The target was a DUF2384 domain-containing protein from a Solirubrobacterales bacterium. Its site combined a helical face with a loop at the C-terminus. Nothing here rests on a binding measurement: every structure and outcome was computed.

Target sequence: MTLTEVGQSETTFAGRLAAAALGSGVGLVDLERLLPVSERTLRRWLDGETNPRPRDRERALEVIVVLEELARVFKPEGAAIWLFAPNPAFDFAKPADLLTEGRYLEVIGAIEAMGEGVFV

The starting binder was a 115-residue nanobody: EVQLVESGGGLVQAGESLRLSCAASGSLSRVLGMGWYRQPPGKQREGVAAISILGRLKYAESVKGRFAISKANAKNTVYLQMNSLRPEDTAVYYCKVRTLAGSYWGQGTQVTVSS

Backbone model:
């Protein structure tokens, strides 16, 4: 892989959200479960028609980062299963529940524990 | 809006040491990881060392035992200590910072190791 392709990956919120969803195999239904916004709002974000308000943007970026980490560890079908299944590492809470509470760094930590280190 | 300032490169003889630094400034969201890549003459850019927000380290096999990455969290600064330098370490070294809002690259600093 060449690094010359990296400079374009984060140009817009819509582009980054779409890429993270595609790379992790998470669909629109899954995004609606992870974010406190309607399917209509998510479609508008993905189409670039609206930008999220600052509060929604921060939460969406947290979810995006987790999806990007999952894509490094799981095949696409596995990420959604992992996110929505009770996990012993979290006293059988779902990783998705931690994300809705803003605890995304704990979720990242668990993902890193499962995978080999990768360059950032 | 985000700036990465790399320093510490230069010309040295084989066996000597250099320390690179990279300071991230500007409107930074949360930093999730920092690292160093290099592009040797005529070759593709390759990963050298990285450190995640949780302190996990990764090194290219060719630099293990000779290079050490560290960070100063209060300054959003990452360092690369390069010991026992060899001519094949000659490259442009790039800092990369991954944040919640995206990833950023430095302009690069030249390291040249003569025999």
């Amino acid at each position: 892989m060449t690094l010359t392709e990296v400079g374009q990956s984060e140009t817009t919120f819509a582009g980054r959200l779409a890429a993270a969803a595609l790379g992790s195999g998470v669909g629109l239904v899954d995004l609606e479960r992870l974010l406190p916004v309607s399917e209509r709002t998510l479609r508008r974000w993905l189409d670039g028609e609206t930008n999220p308000r600052p509060r929604d943007r921060e939460r969406a970026l947290e979810v995006i980062v987790v999806l990007e980490e999952l894509a490094r560890v799981f095949k696409p079908e596995g990420a959604a299963i992992w996110l929505f299944a009770p996990n012993p590492a979290f006293d059988f809470a779902k990783p998705a529940d931690l994300l809705t509470e803003g605890r995304y760094l704990e979720v990242i930590g668990a993902i890193e524990a499962m995978g080999e280190g990768v360059f950032v | 809006e985000v700036q990465l300032v790399e320093s510490g490169g230069g010309l040295v003889q084989a066996g000597e040491s250099l320390r690179l630094s990279c300071a991230a400034s500007g409107s930074l969201s949360r930093v999730l990881g920092m690292g160093w890549y290099r592009q040797p003459p005529g070759k593709q850019r390759e990963g050298v060392a990285a450190i995640s927000i949780l302190g996990r380290l990764k090194y290219a096999e060719s630099v293990k035992g000779r290079f050490a990455i560290s960070k100063a969290n209060a300054k959003n600064t990452v360092y690369l200590q390069m010991n026992s330098l060899r001519p094949e370490d000659t490259a442009v070294y790039y800092c990369k910072v991954r944040t919640l809002a995206g990833s950023y690259w430095g302009q690069g600093t030249q390291v040249t190791v003569s025999s």

Numbering is sequential along each chain. At the outset, the binder's CDR1 lay against target V65 and L105, its CDR2 reached L105 and the tail around F119, and its CDR3 met R16, L61, E62, E68, E69 and Y104. Each round mutated the incumbent, the best design so far.

Round 1 combined R to W at position 30 with M to L at position 34, both in CDR1. Computationally, this binder fared far worse than the incumbent. R30 had packed against target L105, while M34 only grazed target V120. The variant had no reliable pose, so the damage could not be assigned to either mutation.

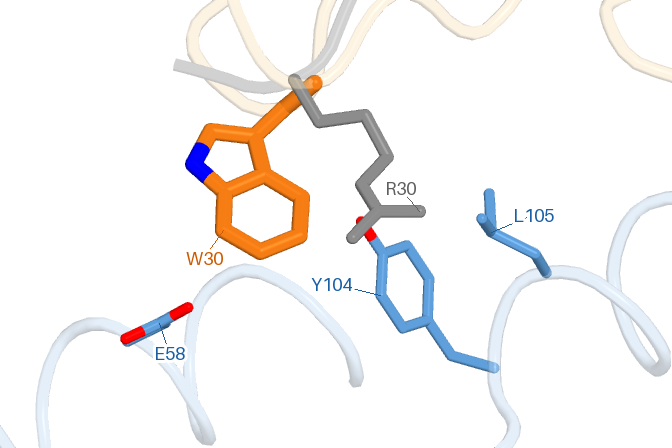
R to W at position 30 near target E58, Y104 and L105, with the old side chain gray, the new one orange and target residues blue. Only one of the repeated predictions is pictured each time, with dashes for its possible hydrogen bonds; the description keeps to bonds found in a majority of the models.

Carrying S to N at position 103 in CDR3, the round 2 binder was predicted to bind like the incumbent. Serine had made no steady contact, and asparagine merely brushed target Q8 and S9. Binder R30 left target L105 and binder R98 lost its salt bridge to target E68, at no evident cost. The mutation was not kept.

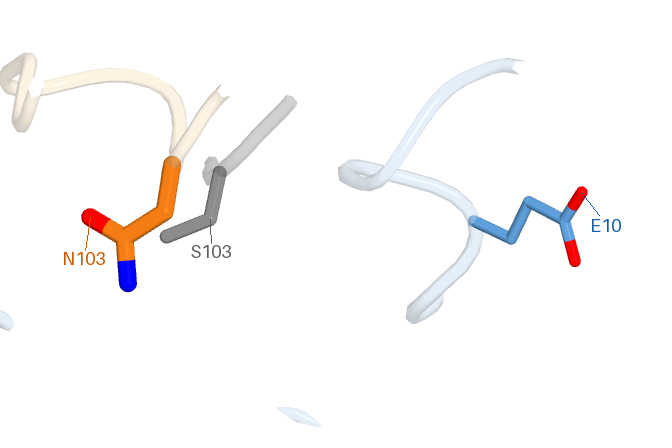
S to N at position 103, with target E10.

Round 3, S to G at position 52 with R to L at position 98, was a large predicted regression. S52 in CDR2 had hardly touched target E112, but R98 in CDR3 had formed salt bridges with target E68 and E69 and packed on V120. No dependable pose emerged. Leaving that acidic pair without a positive partner may have hurt, though the glycine could also have loosened CDR2.

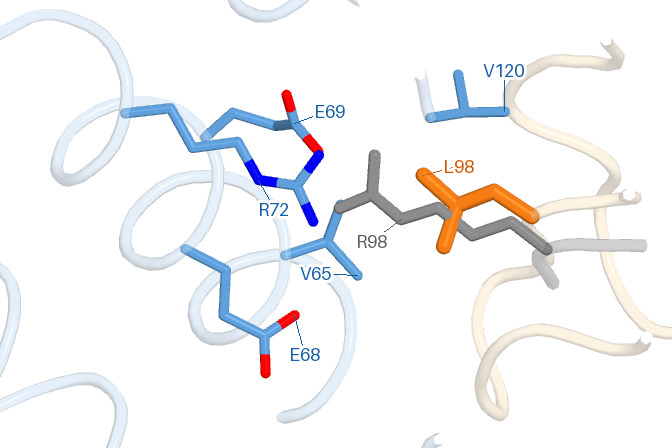
R to L at position 98, with target V65, E68, E69, R72 and V120.

In round 4, the binder carrying L to V at position 32 compared unfavorably with the incumbent in predicted binding. This CDR1 leucine had rested on target V65. The variant could not be placed with confidence, but I suspect the shorter, beta-branched valine fitted that hydrophobic spot poorly.

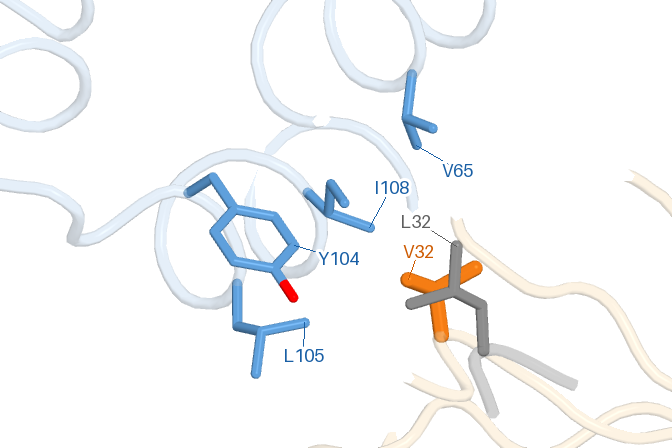
L to V at position 32, with target V65, Y104, L105 and I108.

With L to A at position 32, the round 5 binder was expected to bind far worse, and again its pose was uncertain. Alanine removes most of the side chain that had covered target V65. The steeper decline than with valine suggested that nonpolar bulk mattered here.

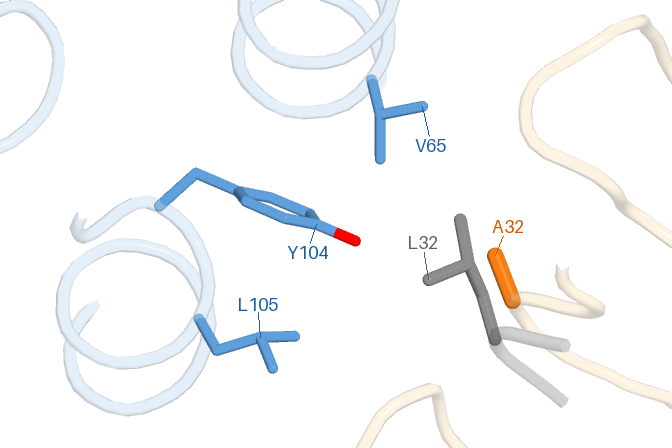
L to A at position 32, with target V65, Y104 and L105.

Round 6 paired R to L at position 98 with L to P at position 100, and predicted binding fell sharply, with no trustworthy pose. L100 had packed on target L61, E62 and Y104, and its backbone had hydrogen-bonded to target R16. Proline constrains a loop and offers less reach, but the salt bridges of binder R98 were removed too, so the causes could not be separated.

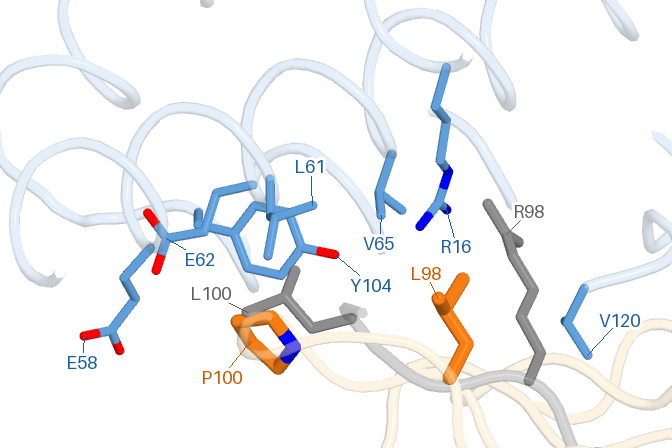
L to P at position 100 and R to L at position 98, with target R16, L61, E62, V65 and Y104.

Computationally, the round 7 binder, carrying R to N at position 30 and R to Q at position 98, bound much less favorably than the incumbent. Neutral amides replaced the arginines that had met target L105 and the E68/E69 pair, and no convincing pose remained. Losing positive charge opposite an acidic surface was a plausible, unproven cause.

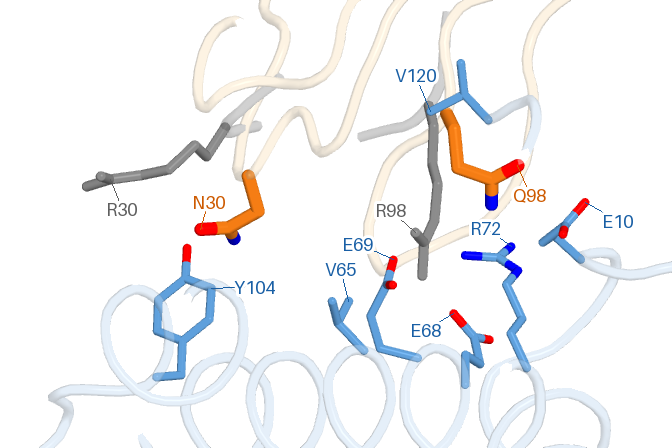
R to Q at position 98 and R to N at position 30, laid onto the earlier design's pose, with target V65, E68, E69 and Y104.

Carrying G to R at position 33 in CDR1, the round 8 binder was predicted to bind better and became the incumbent. Glycine had scarcely reached target V120, whereas arginine packed against it and formed a salt bridge with target E69. That apparently outweighed the like charge of target R72 nearby. Binder Y37 also gained packing on target V120, and binder K58 a hydrogen bond to the backbone of target V118.

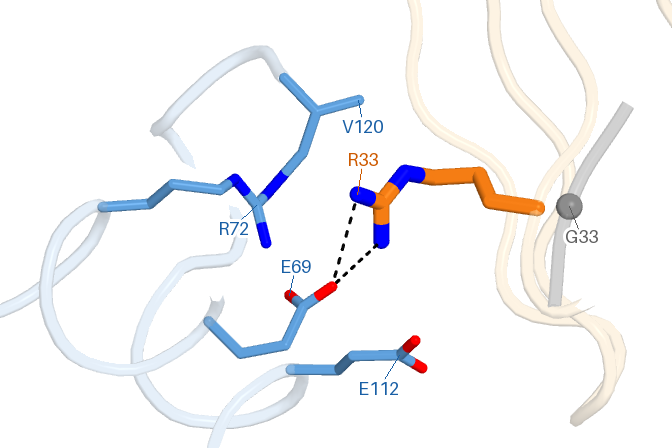
G to R at position 33, with target E69, R72, E112 and V120.

Round 9, R to K at position 30 with K to F at position 58, was a predicted improvement, and both were carried forward. K58 in CDR2 had hydrogen-bonded to the target backbone at G115 and V118 and packed on F119, but sat close to the positive R72. Phenylalanine gave up the charge and hydrogen bonds to pack on target E112, V118 and F119. Meanwhile, K30 only skimmed target Y104 and L105, and binder R33 came off target V120. The aromatic ring looked the likelier contributor, although it was not tested alone.

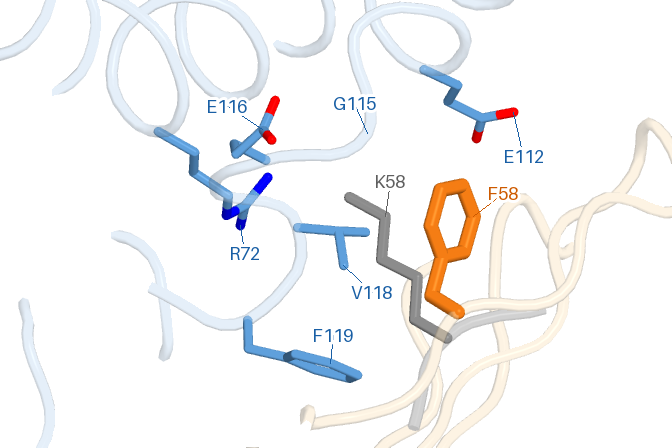
K to F at position 58, with target R72, E112, G115, V118 and F119.

In round 10, the binder carrying L to F at position 54 and R to L at position 98 compared favorably in the calculations and took over as incumbent. L54 in CDR2 had made only glancing contacts, while F54 lay across target L105, I108, G109 and E112, where the glycine presumably left room for a ring. Binder K30 also settled onto target L105.

L98 barely met target E69, surrendering the salt bridges to E68 and E69 and a hydrogen bond to the V65 backbone, but escaping the like charges of R16 and R72. This mutation had featured in the setbacks of rounds 3 and 6. Perhaps it was tolerable now because binder R33 supplied a partner for target E69, though the accompanying mutations also differed.

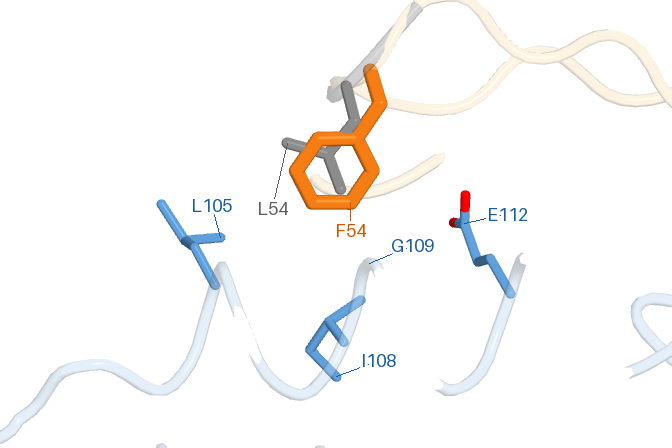
L to F at position 54, with target L105, I108, G109 and E112.

With L to I at position 32 and R to K at position 33, the round 11 binder was predicted to bind far worse. Isoleucine still packed on target V65. R33 had by now bridged both target E69 and E112 and packed on V118, but lysine held only E69 and remained near R72. Binder F58 also lost target V118. Arginine's broad guanidinium group seemed better suited to spanning the glutamates, although the altered branching at position 32 may have shared the blame.

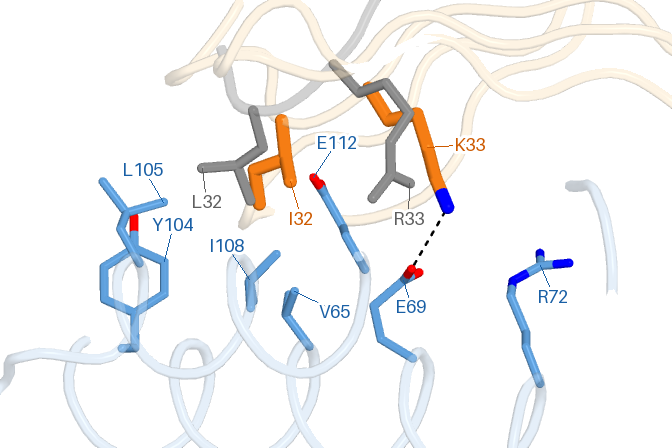
R to K at position 33 and L to I at position 32, with target V65, E69, R72 and E112.

Round 12, F to L at position 58 with Y to W at position 59, was a computed regression. Leucine packed on target G117 and F119 but missed the ring's contacts with E112 and V118, and binder R33 lost target V118 as well. Y59 had barely met target F119, whereas W59 made main-chain hydrogen bonds with target G117 and F119. These apparently did not repay the lost packing.

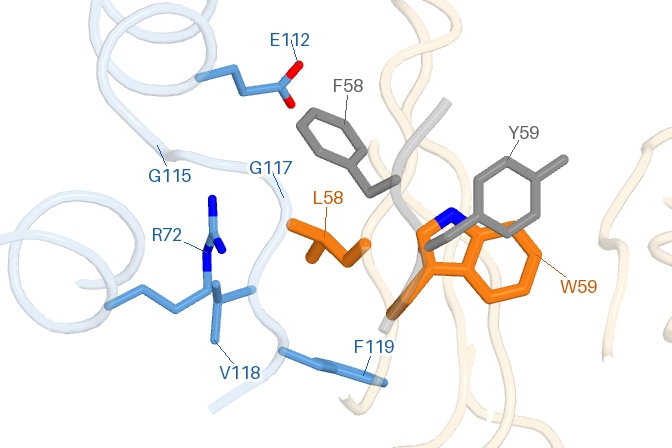
F to L at position 58 and Y to W at position 59, with target E112, G117, V118 and F119.

Computationally, the round 13 binder, carrying K to M at position 30 and A to Q at position 101, bound less well than the incumbent. Methionine packed on target L105 as lysine had. In CDR3, however, the backbone hydrogen bond from A101 to target R16 disappeared, and glutamine only brushed target R16, R57 and L61. The pose shifted, giving binder R56 a salt bridge to target E116 while binder R33 and F58 lost target V118. The contacts pointed toward position 101, without isolating it.

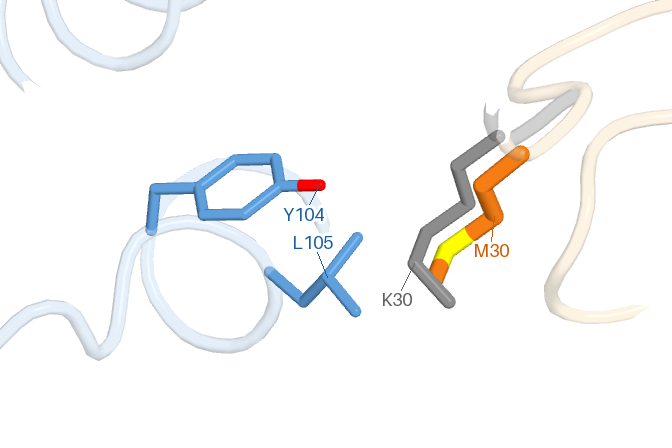
K to M at position 30, with target Y104 and L105.

Carrying R to I at position 33, the round 14 binder was expected to bind far worse and had no reliable pose. Isoleucine could not replace the salt bridges to target E69 and E112, and its hydrophobicity presumably counted for little among those charges. This single mutation reinforced the case for arginine.

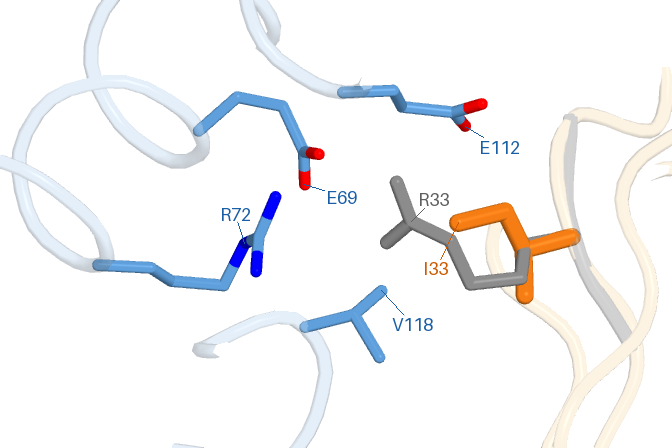
R to I at position 33, laid onto the earlier design's pose, with target E69, R72, E112 and V118.

Round 15 restored two starting residues, F to K at position 58 and L to R at position 98, and was a predicted step backward. Lysine packed on target V118 and F119 and hydrogen-bonded to the G117 backbone, but lacked the contact with E112. R98 recovered its salt bridges to target E68 and E69, along with its proximity to the positive R16. Binder Y37 gained a hydrogen bond to target V120, but binder K30 and F54 lost target L105, and binder R33 lost target V118. The added polar contacts seemingly did not make up for that packing.

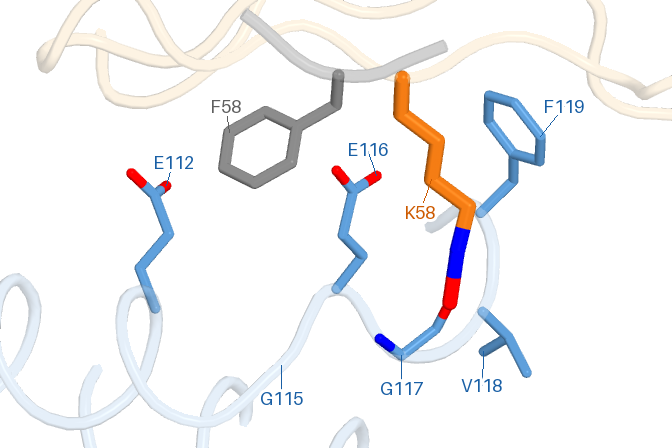
F to K at position 58, with target E112, G117, V118 and F119.

In round 16, the binder carrying R to G at position 33 and F to K at position 58 compared very unfavorably in predicted binding. Glycine lost both salt bridges and just grazed target V120, while lysine packed on target G117, V118 and F119 without reaching E112. The pose moved, with binder Y37 leaving target F119 and joining binder K96 in hydrogen-bonding to the backbone of target V120. With both R33 and R98 gone, the likely problem was again an unpartnered target E69.

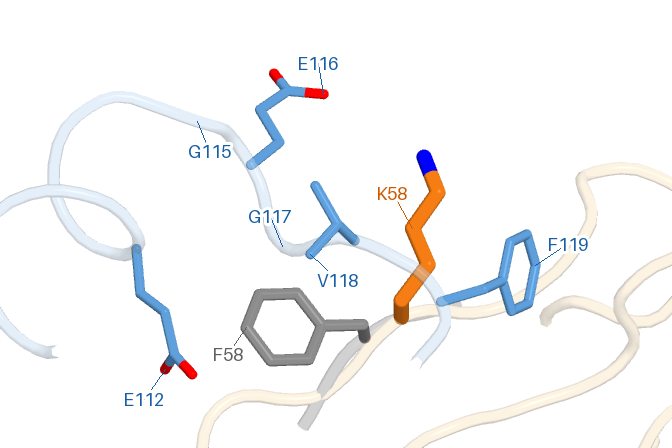
F to K at position 58, with target E112, G115, G117, V118 and F119.

The best design overall came from round 10, with K30, R33, F54, F58 and L98 differing from the start. It was predicted to bind far better than the starting nanobody, and its modelled interface was confident.

Final sequence: EVQLVESGGGLVQAGESLRLSCAASGSLSKVLRMGWYRQPPGKQREGVAAISIFGRLFYAESVKGRFAISKANAKNTVYLQMNSLRPEDTAVYYCKVLTLAGSYWGQGTQVTVSS

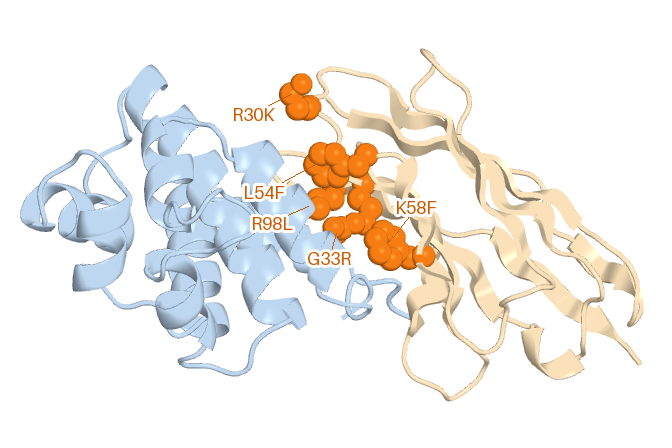
The whole final complex, with the target pale blue, the binder pale orange and side chains that differ from the start as orange spheres.

The predictions favored a binder with one well-placed positive charge flanked by hydrophobic packing. Arginine at position 33 had the clearest support, bridging target E69 and E112. Phenylalanines were favored at position 54, over target L105, I108 and G109, and at position 58, against target E112, V118 and F119, although each arrived with a second mutation. Leucine was preferred at position 32, on target V65. Binder L100 and A101 held target R16 through their backbones, with L100 also covering target L61, V65 and Y104. Position 98 could do without its charge in a design that had R33 and both phenylalanines.

The predictions argued against shrinking L32, replacing R33 or leaving target E69 without a positive partner. More tentatively, they discouraged disturbing positions 100 and 101, or trading the ring at position 58 for extra hydrogen bonds to the target's tail.